# Covering a Charged Helix and Strand: A Minibinder Case Study

The target is an HTH arsR-type domain-containing protein from bacteria, part of a family of DNA-binding transcriptional regulators. The binder covers a surface made mostly of helix, with a neighbouring strand at one edge. This surface is rich in arginine and lysine, but it also has an acidic patch and some greasy spots. Structures and binding outcomes alike are computed, not measured, so experiments could disagree with them.

Target sequence: MSKSSHIEISELLAPDRLSDVAELFKAMGEPTRLGLMCLLLDGEQRVGDMAERLEHTPSAVSHQLRFLRGMHLVKARRDGSSIYYSLADDHVWSLVQVAYEHAEEPRRGR

Starting binder sequence: MTPEELLILMILQELVYVKEYIEMIENGEENKEDVENTLTVVRVKGRRIDRVRKKIENGEELDEELFGDAEWYAEDIEFNAQ

This is the structural model for those sequences.
């Protein structure tokens, strides 16, 4: 059942799994949180630097990053007095990248 | 790592967010979105824990990817303990 090219639809439709995936999309679907994840496409960032680039307070950015971390969309590490964030894994990286690519694509023959 | 050990680790991680949620309520946290977001994390983790527990009770095999997440659970717990 671990083959990546085959997924049973009945497993995907389990109510708990639908809820979890729906919450994942809702967590990503907010502009500030999406912006934070976009900054992380290039690698690790400090909380303060992310706050400056998005023109938000460090407190607001920290709260959003904590939520994203609880959802396993980002991960954190301490280095001295600094906290760095990065995307949780390559799957999350690809999800963000593909979402932007799809949104930029011209509408093809409908 | 055994399936039961993984389940314990998942529960310990969820408790981090449960404690945060309780503290928010006790302190009268004014940011309602932050409160709701923390509750969402607790609920999502709780549902995943329940699925793993049921598989263990039924003698079902766990997905190997769940064991790959064990490092993340431990790191998240440690990060929040600091």
């Amino acid at each position: 059942m671990s083959k990546s090219s085959h997924i049973e639809i009945s497993e995907l439709l389990a109510p708990d799994r639908l809820s979890d995936v729906a919450e994942l999309f809702k967590a990503m679907g907010e502009p500030t949180r999406l912006g934070l994840m976009c900054l992380l496409l290039d690698g690790e960032q400090r909380v303060g630097d992310m706050a400056e680039r998005l023109e938000h307070t460090p407190s607001a950015v920290s709260h959003q990053l904590r939520f994203l971390r609880g959802m396993h969309l980002v991960k954190a590490r301490r280095d001295g007095s600094s906290i760095y964030y990065s995307l949780a894994d390559d799957h999350v990286w690809s999800l963000v990248q593909v979402a932007y690519e799809h949104a930029e694509e011209p509408r093809r023959g409908r | 790592m055994t399936p039961e050990e993984l389940l314990i680790l998942m529960i310990l991680q969820e408790l981090v967010y449960v404690k945060e949620y309780i503290e928010m309520i006790e302190n009268g946290e004014e940011n309602k979105e932050d409160v709701e977001n923390t509750l969402t994390v607790v609920r999502v983790k709780g549902r995943r824990i329940d699925r793993v527990r049921k598989k263990i009770e039924n003698g079902e095999e766990l997905d190997e990817e769940l064991f790959g997440d064990a490092e993340w659970y431990a790191e998240d717990i440690e990060f929040n303990a600091q």

The binder, an 82-residue minibinder, lies across the target with three helices. On helix 1, Tyr17 rests on target Gly70 and Glu20 pairs with target Arg66. Helix 2 sets Val41 against target Phe67, Gly70 and Met71, while Arg47 and Arg51 reach the acidic patch at target Asp16 and Asp20. On helix 3, Trp72 covers target His72 and Phe79 covers target Ala76, Arg78 and Ile83. Each trial below changes the running best, which at first is this starting design.

## Trial 1

The mutations are glutamine 13 to phenylalanine on helix 1, and aspartate 76 to glutamine and asparagine 80 to aspartate on helix 3. Gln13 has no steady partner. Asp76 forms a salt bridge with target Arg69, and Asn80 hydrogen-bonds to the same arginine.

Together the three are predicted to boost binding, and they are carried forward. Phe13 now lies against target Arg69 and Gly70. Gln76 hydrogen-bonds to Arg69 and to the backbone of Ala76, and Asp80 takes over the salt bridge to Arg69. A likely reason is that the arginine keeps an acidic partner while gaining other contacts, though no single mutation can claim the credit.

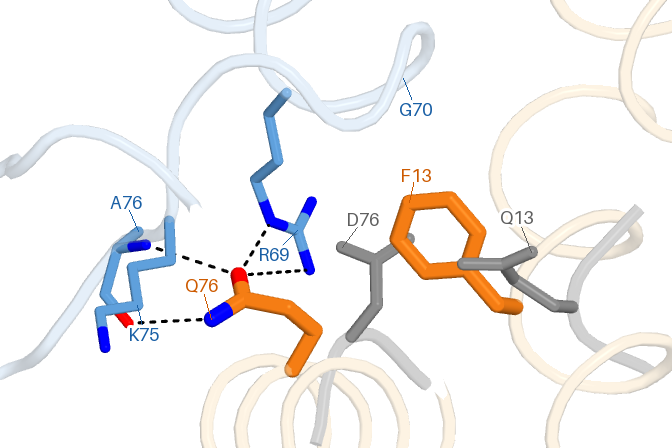
Mutations aspartate 76 to glutamine and glutamine 13 to phenylalanine near target Arg69, Gly70, Lys75 and Ala76, with the old side chains gray, the new ones orange and the target blue. Dashes in these pictures mark polar contacts in a single prediction; the discussion ignores those that don't recur across predictions.

## Trial 2

Both mutations are on helix 2: valine 41 to leucine and lysine 45 to tyrosine. Val41 sits on target Phe67, Gly70 and Met71, while Lys45 only grazes Gly70, Met71 and His72.

The pair is predicted to bind far more weakly, so the running best stays. Leu41 keeps all of Val41's partners, and Tyr45 gains packing and a backbone hydrogen bond at Gly70. Yet Phe13 loses its hold on Arg69 and Gly70. Perhaps the bulkier side chains disturb the fit of helix 1, but the two mutations cannot be separated.

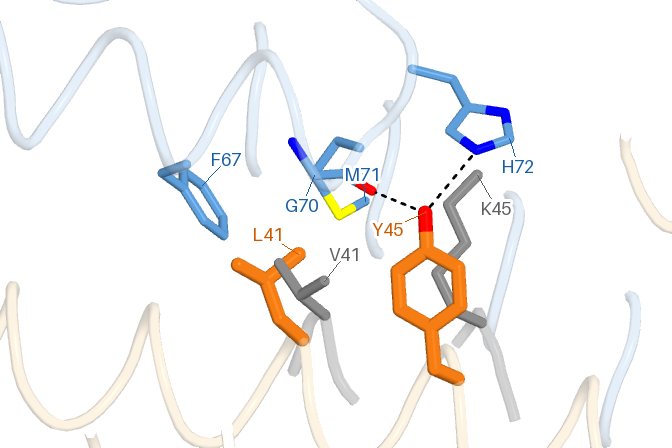
Mutations valine 41 to leucine and lysine 45 to tyrosine near target Phe67, Gly70, Met71 and His72.

## Trial 3

The mutations are lysine 45 to arginine, aspartate 69 to serine and tryptophan 72 to phenylalanine. Lys45 makes only light contact, and Asp69, at the start of helix 3, touches target His72. Trp72 covers target Arg69, His72, Lys75 and Ala88 and hydrogen-bonds to the backbone of Val74.

Predicted binding is about the same, and the running best is kept. Phe72 still covers His72 and Lys75 but gives up the other contacts, Ser69 nearly loses His72, and Arg45 touches as lightly as the lysine did. The smaller ring may preserve the part of the packing that matters most.

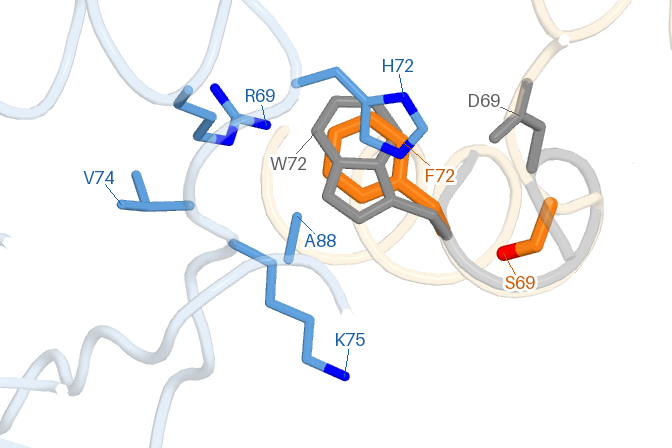
Mutations tryptophan 72 to phenylalanine and aspartate 69 to serine near target Arg69, His72, Val74, Lys75 and Ala88.

## Trial 4

Here lysine 45 becomes tyrosine, arginine 47 becomes lysine and glutamate 75 becomes aspartate. Lys45 and Glu75 make only glancing contacts, the latter with target Lys75. Arg47 packs against target Asp16 and forms a salt bridge with Asp20.

This combination is predicted to diminish binding, and the running best does not change. Tyr45 stacks up new contacts with His72, including a hydrogen bond, but Lys47 reaches neither aspartate and Asp75 touches nothing steadily. Losing the acidic patch is a plausible cost: lysine keeps the positive charge, but not the contacts.

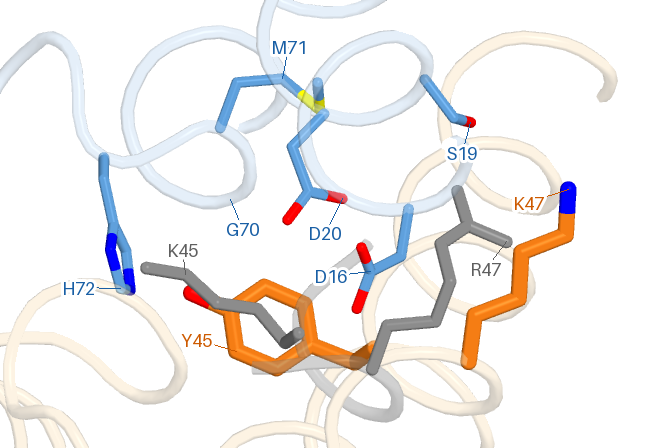
Mutations lysine 45 to tyrosine and arginine 47 to lysine near target Asp16, Ser19, Asp20, Gly70, Met71 and His72.

## Trial 5

The mutations are aspartate 34 to glutamine on helix 2 and phenylalanine 79 to aspartate on helix 3. Asp34 packs against target His63 and hydrogen-bonds to it. Phe79 spreads over target Arg69, Ala76, Arg77, Arg78 and Ile83, and its own backbone hydrogen-bonds to Arg78.

The result is predicted to bind far more weakly, so the running best remains. Gln34 still packs on His63 without the hydrogen bond. Asp79 keeps only a side-chain hydrogen bond to the backbone of Arg78. A small, charged group probably cannot replace the greasy cover that the ring gave Ala76 and Ile83.

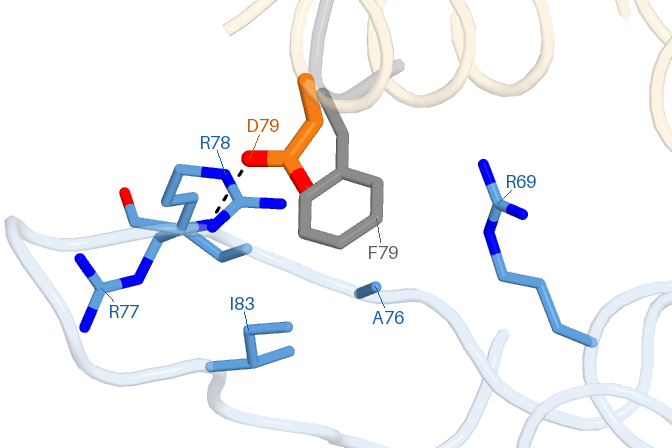
Mutation phenylalanine 79 to aspartate near target Arg69, Ala76, Arg77, Arg78 and Ile83.

## Trial 6

Glutamate 20 becomes tyrosine, phenylalanine 79 becomes glutamate and aspartate 80 becomes histidine. Glu20 and Asp80 form salt bridges with target Arg66 and Arg69 respectively, and Phe79 holds the broad strand contact just described.

Binding is predicted to be far weaker, and the running best stands. Tyr20 packs on Arg66, and His80 packs on and hydrogen-bonds to Arg69, but both salt bridges are gone. Glu79 makes a new one with Arg78 while losing Ala76 and Ile83. That new charge pair apparently does not repay what the three changes give up.

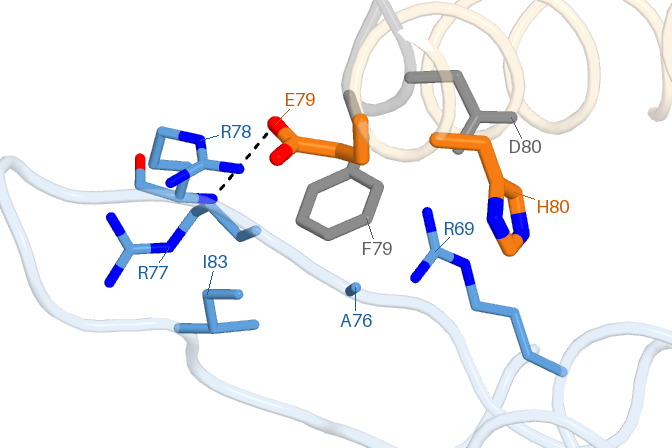
Mutations phenylalanine 79 to glutamate and aspartate 80 to histidine near target Arg69, Ala76, Arg77, Arg78 and Ile83.

## Trial 7

The mutations are glutamate 20 to phenylalanine, asparagine 37 to threonine and arginine 51 to isoleucine. Glu20 pairs with target Arg66, Asn37 on helix 2 packs against target Phe67, and Arg51, near the end of that helix, forms salt bridges with Asp16 and Asp20.

The prediction is essentially unchanged binding, and the running best is retained. Phe20 lies against Arg66, Thr37 still meets Phe67, and Ile51 has no steady partner. The lost salt bridges would suggest a penalty; the contacts do not show what offsets it.

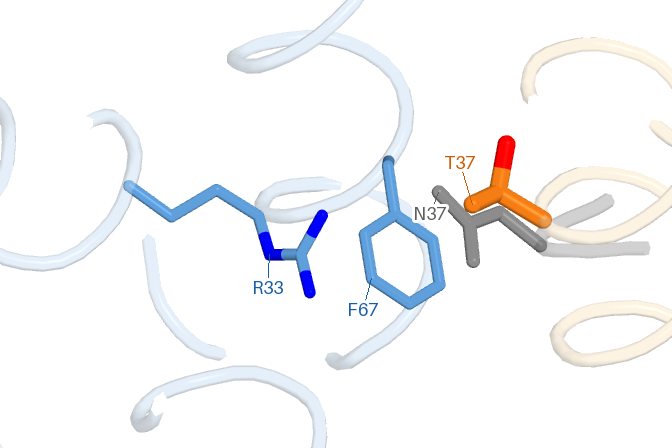
Mutation asparagine 37 to threonine near target Arg33 and Phe67.

## Trial 8

Two helix 3 mutations come together: glutamine 76 to glutamate and phenylalanine 79 to methionine. Gln76 hydrogen-bonds to target Arg69 and the backbone of Ala76 and packs on Lys75, while Phe79 covers the strand.

The design is predicted to bind far more weakly and is not carried forward. Glu76 gains a salt bridge with Arg69 but loses Lys75 and Ala76. Met79 keeps Ala76, Arg78 and Ile83, yet loses Arg69, Arg77 and the backbone hydrogen bond. Methionine is greasy but not aromatic, which may be part of the shortfall.

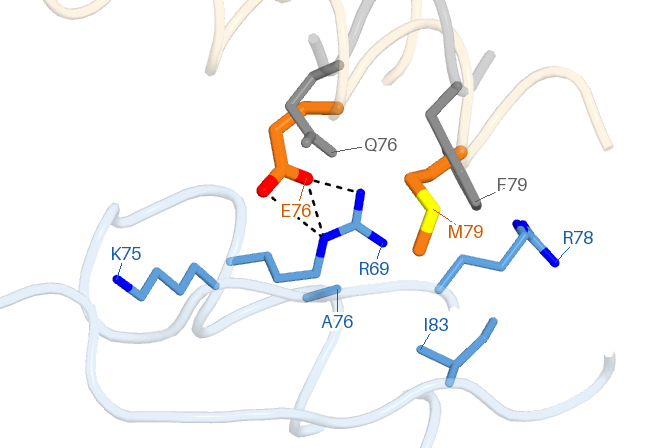
Mutations phenylalanine 79 to methionine and glutamine 76 to glutamate near target Arg69, Lys75, Ala76, Arg78 and Ile83, with the old binder laid onto the new pose.

## Trial 9

Tyrosine 17 becomes tryptophan, glutamate 75 becomes valine and phenylalanine 79 becomes asparagine. Tyr17 packs on target Arg66 and Gly70 and hydrogen-bonds to the backbone of both. Glu75 just brushes Lys75, and Phe79 covers the strand.

This trio is predicted to diminish binding greatly, leaving the running best in place. Trp17 keeps the packing but not the hydrogen bonds, and Val75 touches nothing steadily. Asn79 hydrogen-bonds to the backbone of Ala76 but loses the packing. Swapping a large greasy ring for a small polar group is a likely contributor.

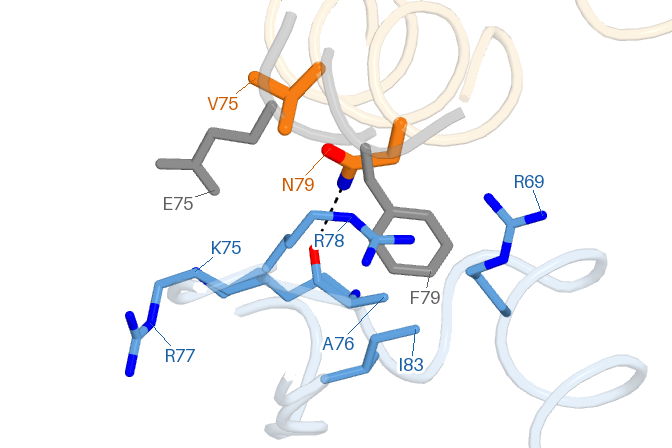
Mutations phenylalanine 79 to asparagine and glutamate 75 to valine near target Arg69, Lys75, Ala76, Arg77, Arg78 and Ile83.

## Trial 10

The mutations are arginine 47 to tyrosine and tryptophan 72 to histidine. Arg47 serves target Asp16 and Asp20, and Trp72 covers His72 and its neighbours.

The pair is predicted to bind more weakly, and the running best stays. Tyr47 finds no steady partner. His72 of the binder packs on and hydrogen-bonds to His72 of the target, and also keeps Lys75. The loss of positive charge facing the aspartates may explain part of the drop.

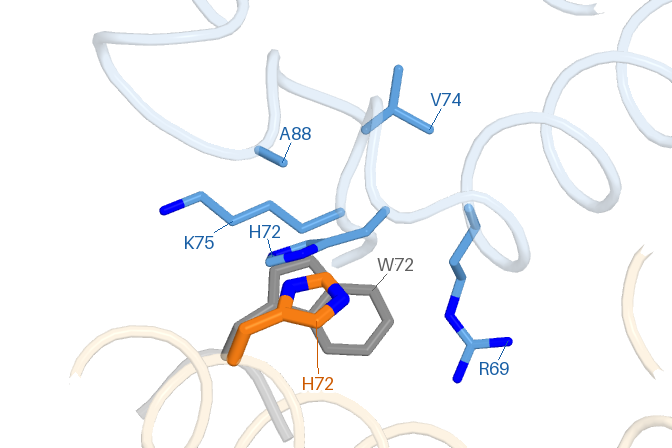
Mutation tryptophan 72 to histidine near target Arg69, His72, Val74, Lys75 and Ala88.

## Trial 11

Three positions become leucine: valine 41, valine 44 and glutamine 76. Val41 sits on target Phe67, Gly70 and Met71, Val44 on Asp20, Glu23 and Met71, and Gln76 on its hydrogen-bonding partners Arg69 and Ala76.

The triple mutant is predicted to bind far more weakly and is set aside. Leu41 keeps its partners, Leu44 loses Glu23, and Leu76 retains only packing on Arg69. Phe13 also comes away from the target. Leucine cannot form side-chain hydrogen bonds, a plausible cost at position 76, but the shares are unknown.

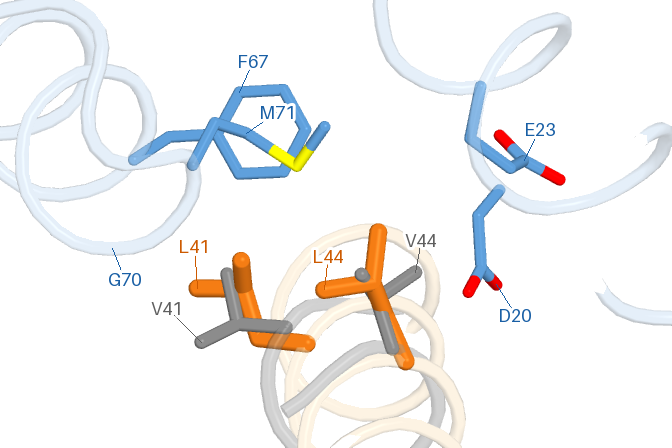
Mutations valine 41 to leucine and valine 44 to leucine near target Asp20, Glu23, Phe67, Gly70 and Met71.

## Trial 12

Lysine 45 becomes arginine and tryptophan 72 becomes phenylalanine. Lys45 touches the target only lightly, while Trp72 covers target Arg69, His72, Lys75 and Ala88 and hydrogen-bonds to the backbone of Val74.

This pair is predicted to bind more tightly and becomes the running best. Arg45 still makes only light contact, and Phe72 keeps His72 and Lys75. Contacts are lost overall, so they do not explain the gain. Trial 3 had the same two mutations plus aspartate 69 to serine, which suggests that keeping Asp69, an acidic neighbour of His72, helps.

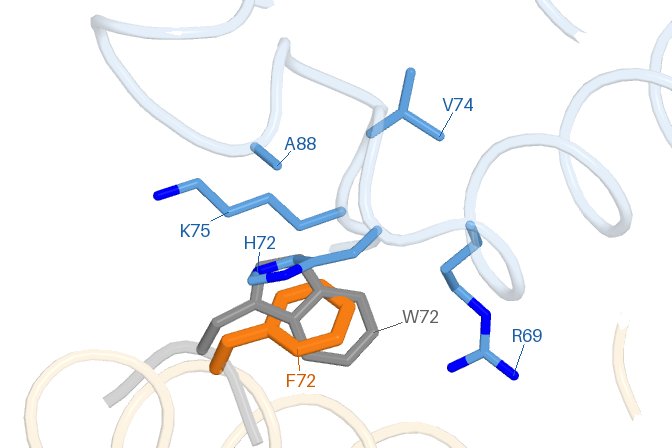
Mutation tryptophan 72 to phenylalanine near target Arg69, His72, Val74, Lys75 and Ala88.

## Trial 13

The mutations are phenylalanine 13 to serine, aspartate 34 to tyrosine and phenylalanine 72 to valine. Phe13 packs on target Arg69 and Gly70, Asp34 packs on and hydrogen-bonds to His63, and Phe72 covers His72 and Lys75.

Binding is predicted to fall sharply, and the running best holds. Ser13 and Val72 have no steady partners, while Tyr34 keeps only the packing on His63. The loss of two aromatic rings is a reasonable suspect.

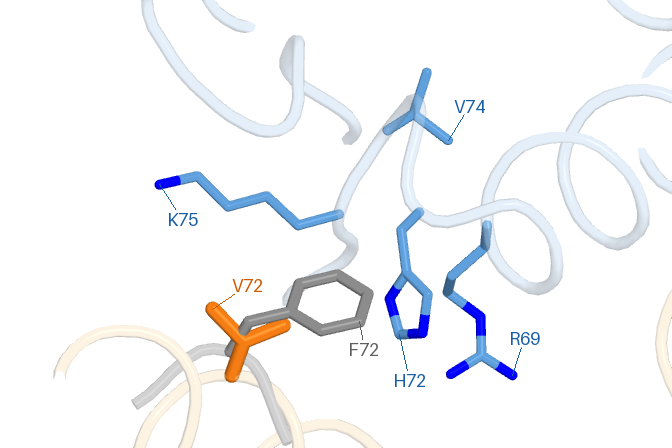
Mutation phenylalanine 72 to valine near target Arg69, His72, Val74 and Lys75.

## Trial 14

Aspartate 63, in a loop, becomes glutamate; glutamate 75 becomes asparagine; and phenylalanine 79 becomes lysine. Asp63 and Glu75 lightly touch target Lys3 and Lys75. Phe79 covers Ala76, Arg77, Arg78 and Ile83.

The combination is predicted to bind more weakly, so the running best stays. Glu63 and Asn75 have no steady contact, and Lys79 merely grazes Arg78. Putting a positive charge beside arginines, in place of a greasy ring, is probably unfavourable.

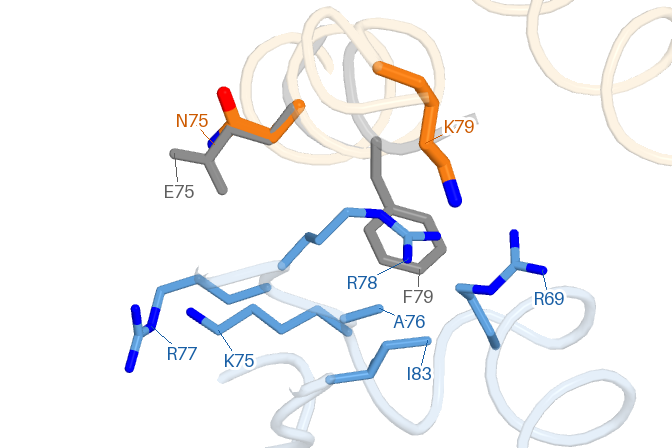
Mutations phenylalanine 79 to lysine and glutamate 75 to asparagine near target Arg69, Lys75, Ala76, Arg77, Arg78 and Ile83.

## Trial 15

Aspartate 34 becomes leucine and phenylalanine 72 becomes tyrosine. Asp34 packs on and hydrogen-bonds to target His63, and Phe72 covers His72 and Lys75.

Predicted binding is level with the running best, which is kept. Leu34 holds the packing but not the hydrogen bond. Tyr72 keeps its partners and adds hydrogen bonds to the backbone of Arg69 and Val74. One change may offset the other, or both may matter little.

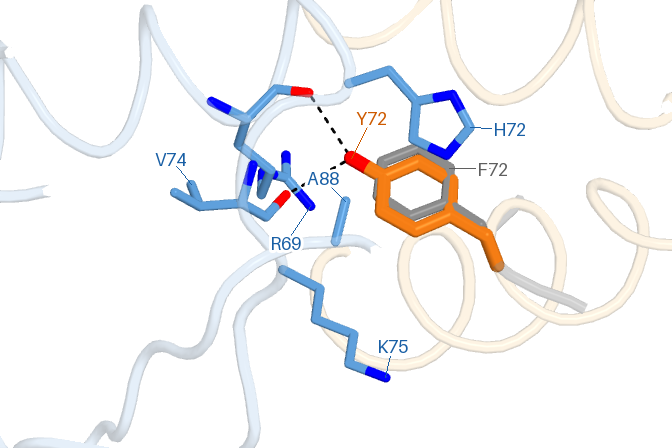
Mutation phenylalanine 72 to tyrosine near target Arg69, His72, Val74, Lys75 and Ala88.

## Trial 16

The mutations are phenylalanine 13 to methionine, phenylalanine 72 to glutamine and glutamine 76 to asparagine. Phe13 packs on target Arg69 and Gly70, Phe72 on His72 and Lys75, and Gln76 hydrogen-bonds to Arg69 and the backbone of Ala76.

The trio is predicted to bind far more weakly and is not adopted. Met13 has no steady contact, Gln72 keeps only Lys75, and Asn76 packs on Arg69 without hydrogen bonds. Asparagine is shorter than glutamine, which may account for those lost bonds.

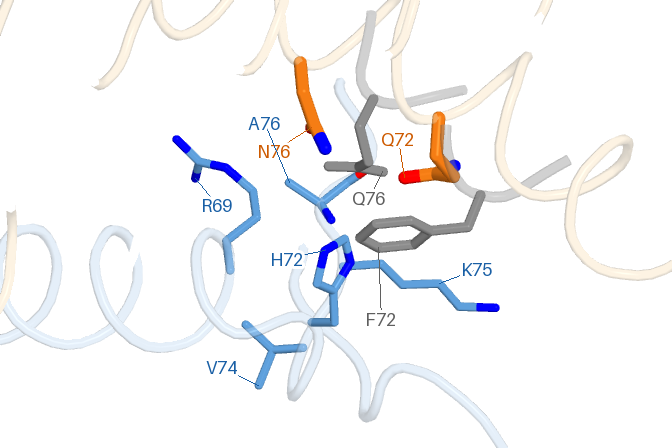
Mutations glutamine 76 to asparagine and phenylalanine 72 to glutamine near target Arg69, His72, Val74, Lys75 and Ala76.

## Trial 17

Valine 16 on helix 1 becomes glycine, and phenylalanine 72 becomes threonine. Val16 lightly touches target Arg66 and Arg69, and Phe72 covers His72 and Lys75.

The pair is predicted to diminish binding greatly, and the running best is unchanged. Gly16 touches nothing steadily, and Thr72 keeps Lys75 but loses His72. Threonine's small size may leave His72 uncovered, though glycine, which tends to loosen helices, could share the blame.

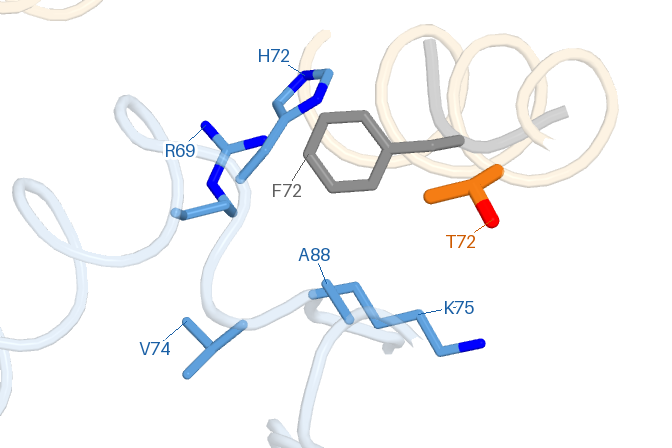
Mutation phenylalanine 72 to threonine near target Arg69, His72, Val74, Lys75 and Ala88.

## The Final Design

The overall best is the design from Trial 12. It carries Phe13, Arg45, Phe72, Gln76 and Asp80, and is predicted to bind far more tightly than the starting design.

Final binder sequence: MTPEELLILMILFELVYVKEYIEMIENGEENKEDVENTLTVVRVRGRRIDRVRKKIENGEELDEELFGDAEFYAEQIEFDAQ

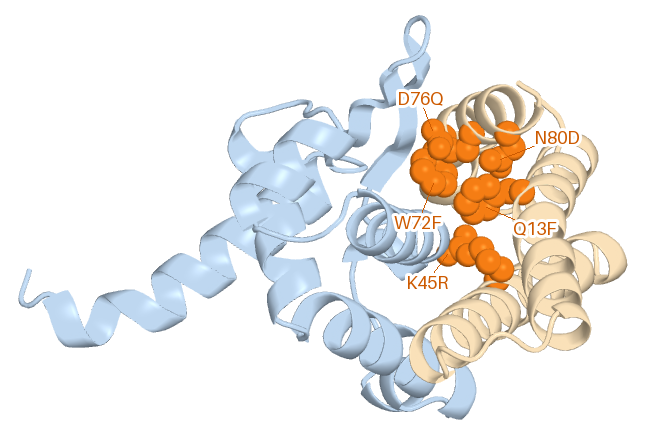
The whole final complex, with the target pale blue, the binder pale orange and the side chains that differ from the start shown as orange spheres.

## What This Target Wants from a Binder

The predictions favor a large aromatic ring at position 79, over target Ala76, Arg78 and Ile83. Aspartate, glutamate, asparagine, methionine and lysine all came out weaker there, though always alongside other mutations. Position 72 also favors an aromatic ring over target His72 and Lys75: phenylalanine and tyrosine held up, while valine, glutamine and threonine appeared in much weaker combinations. Histidine, in a weaker pair, is less clear.

Around target Arg69, the favored set is phenylalanine at 13, glutamine at 76 and aspartate at 80. Replacements at these positions only appeared in weaker combinations, so their separate worth is unsettled. Arginine at 47 suits the acidic patch at target Asp16 and Asp20, and neither lysine nor tyrosine kept its contacts. Arginine at 51 seems more dispensable. Valine at 41 is the cautious choice, since leucine twice appeared in much weaker designs. Asp69 looks worth keeping beside target His72.

The things to avoid are small or charged side chains at 79, small or non-aromatic ones at 72, and the assumption that a new hydrogen bond or salt bridge will pay for lost packing.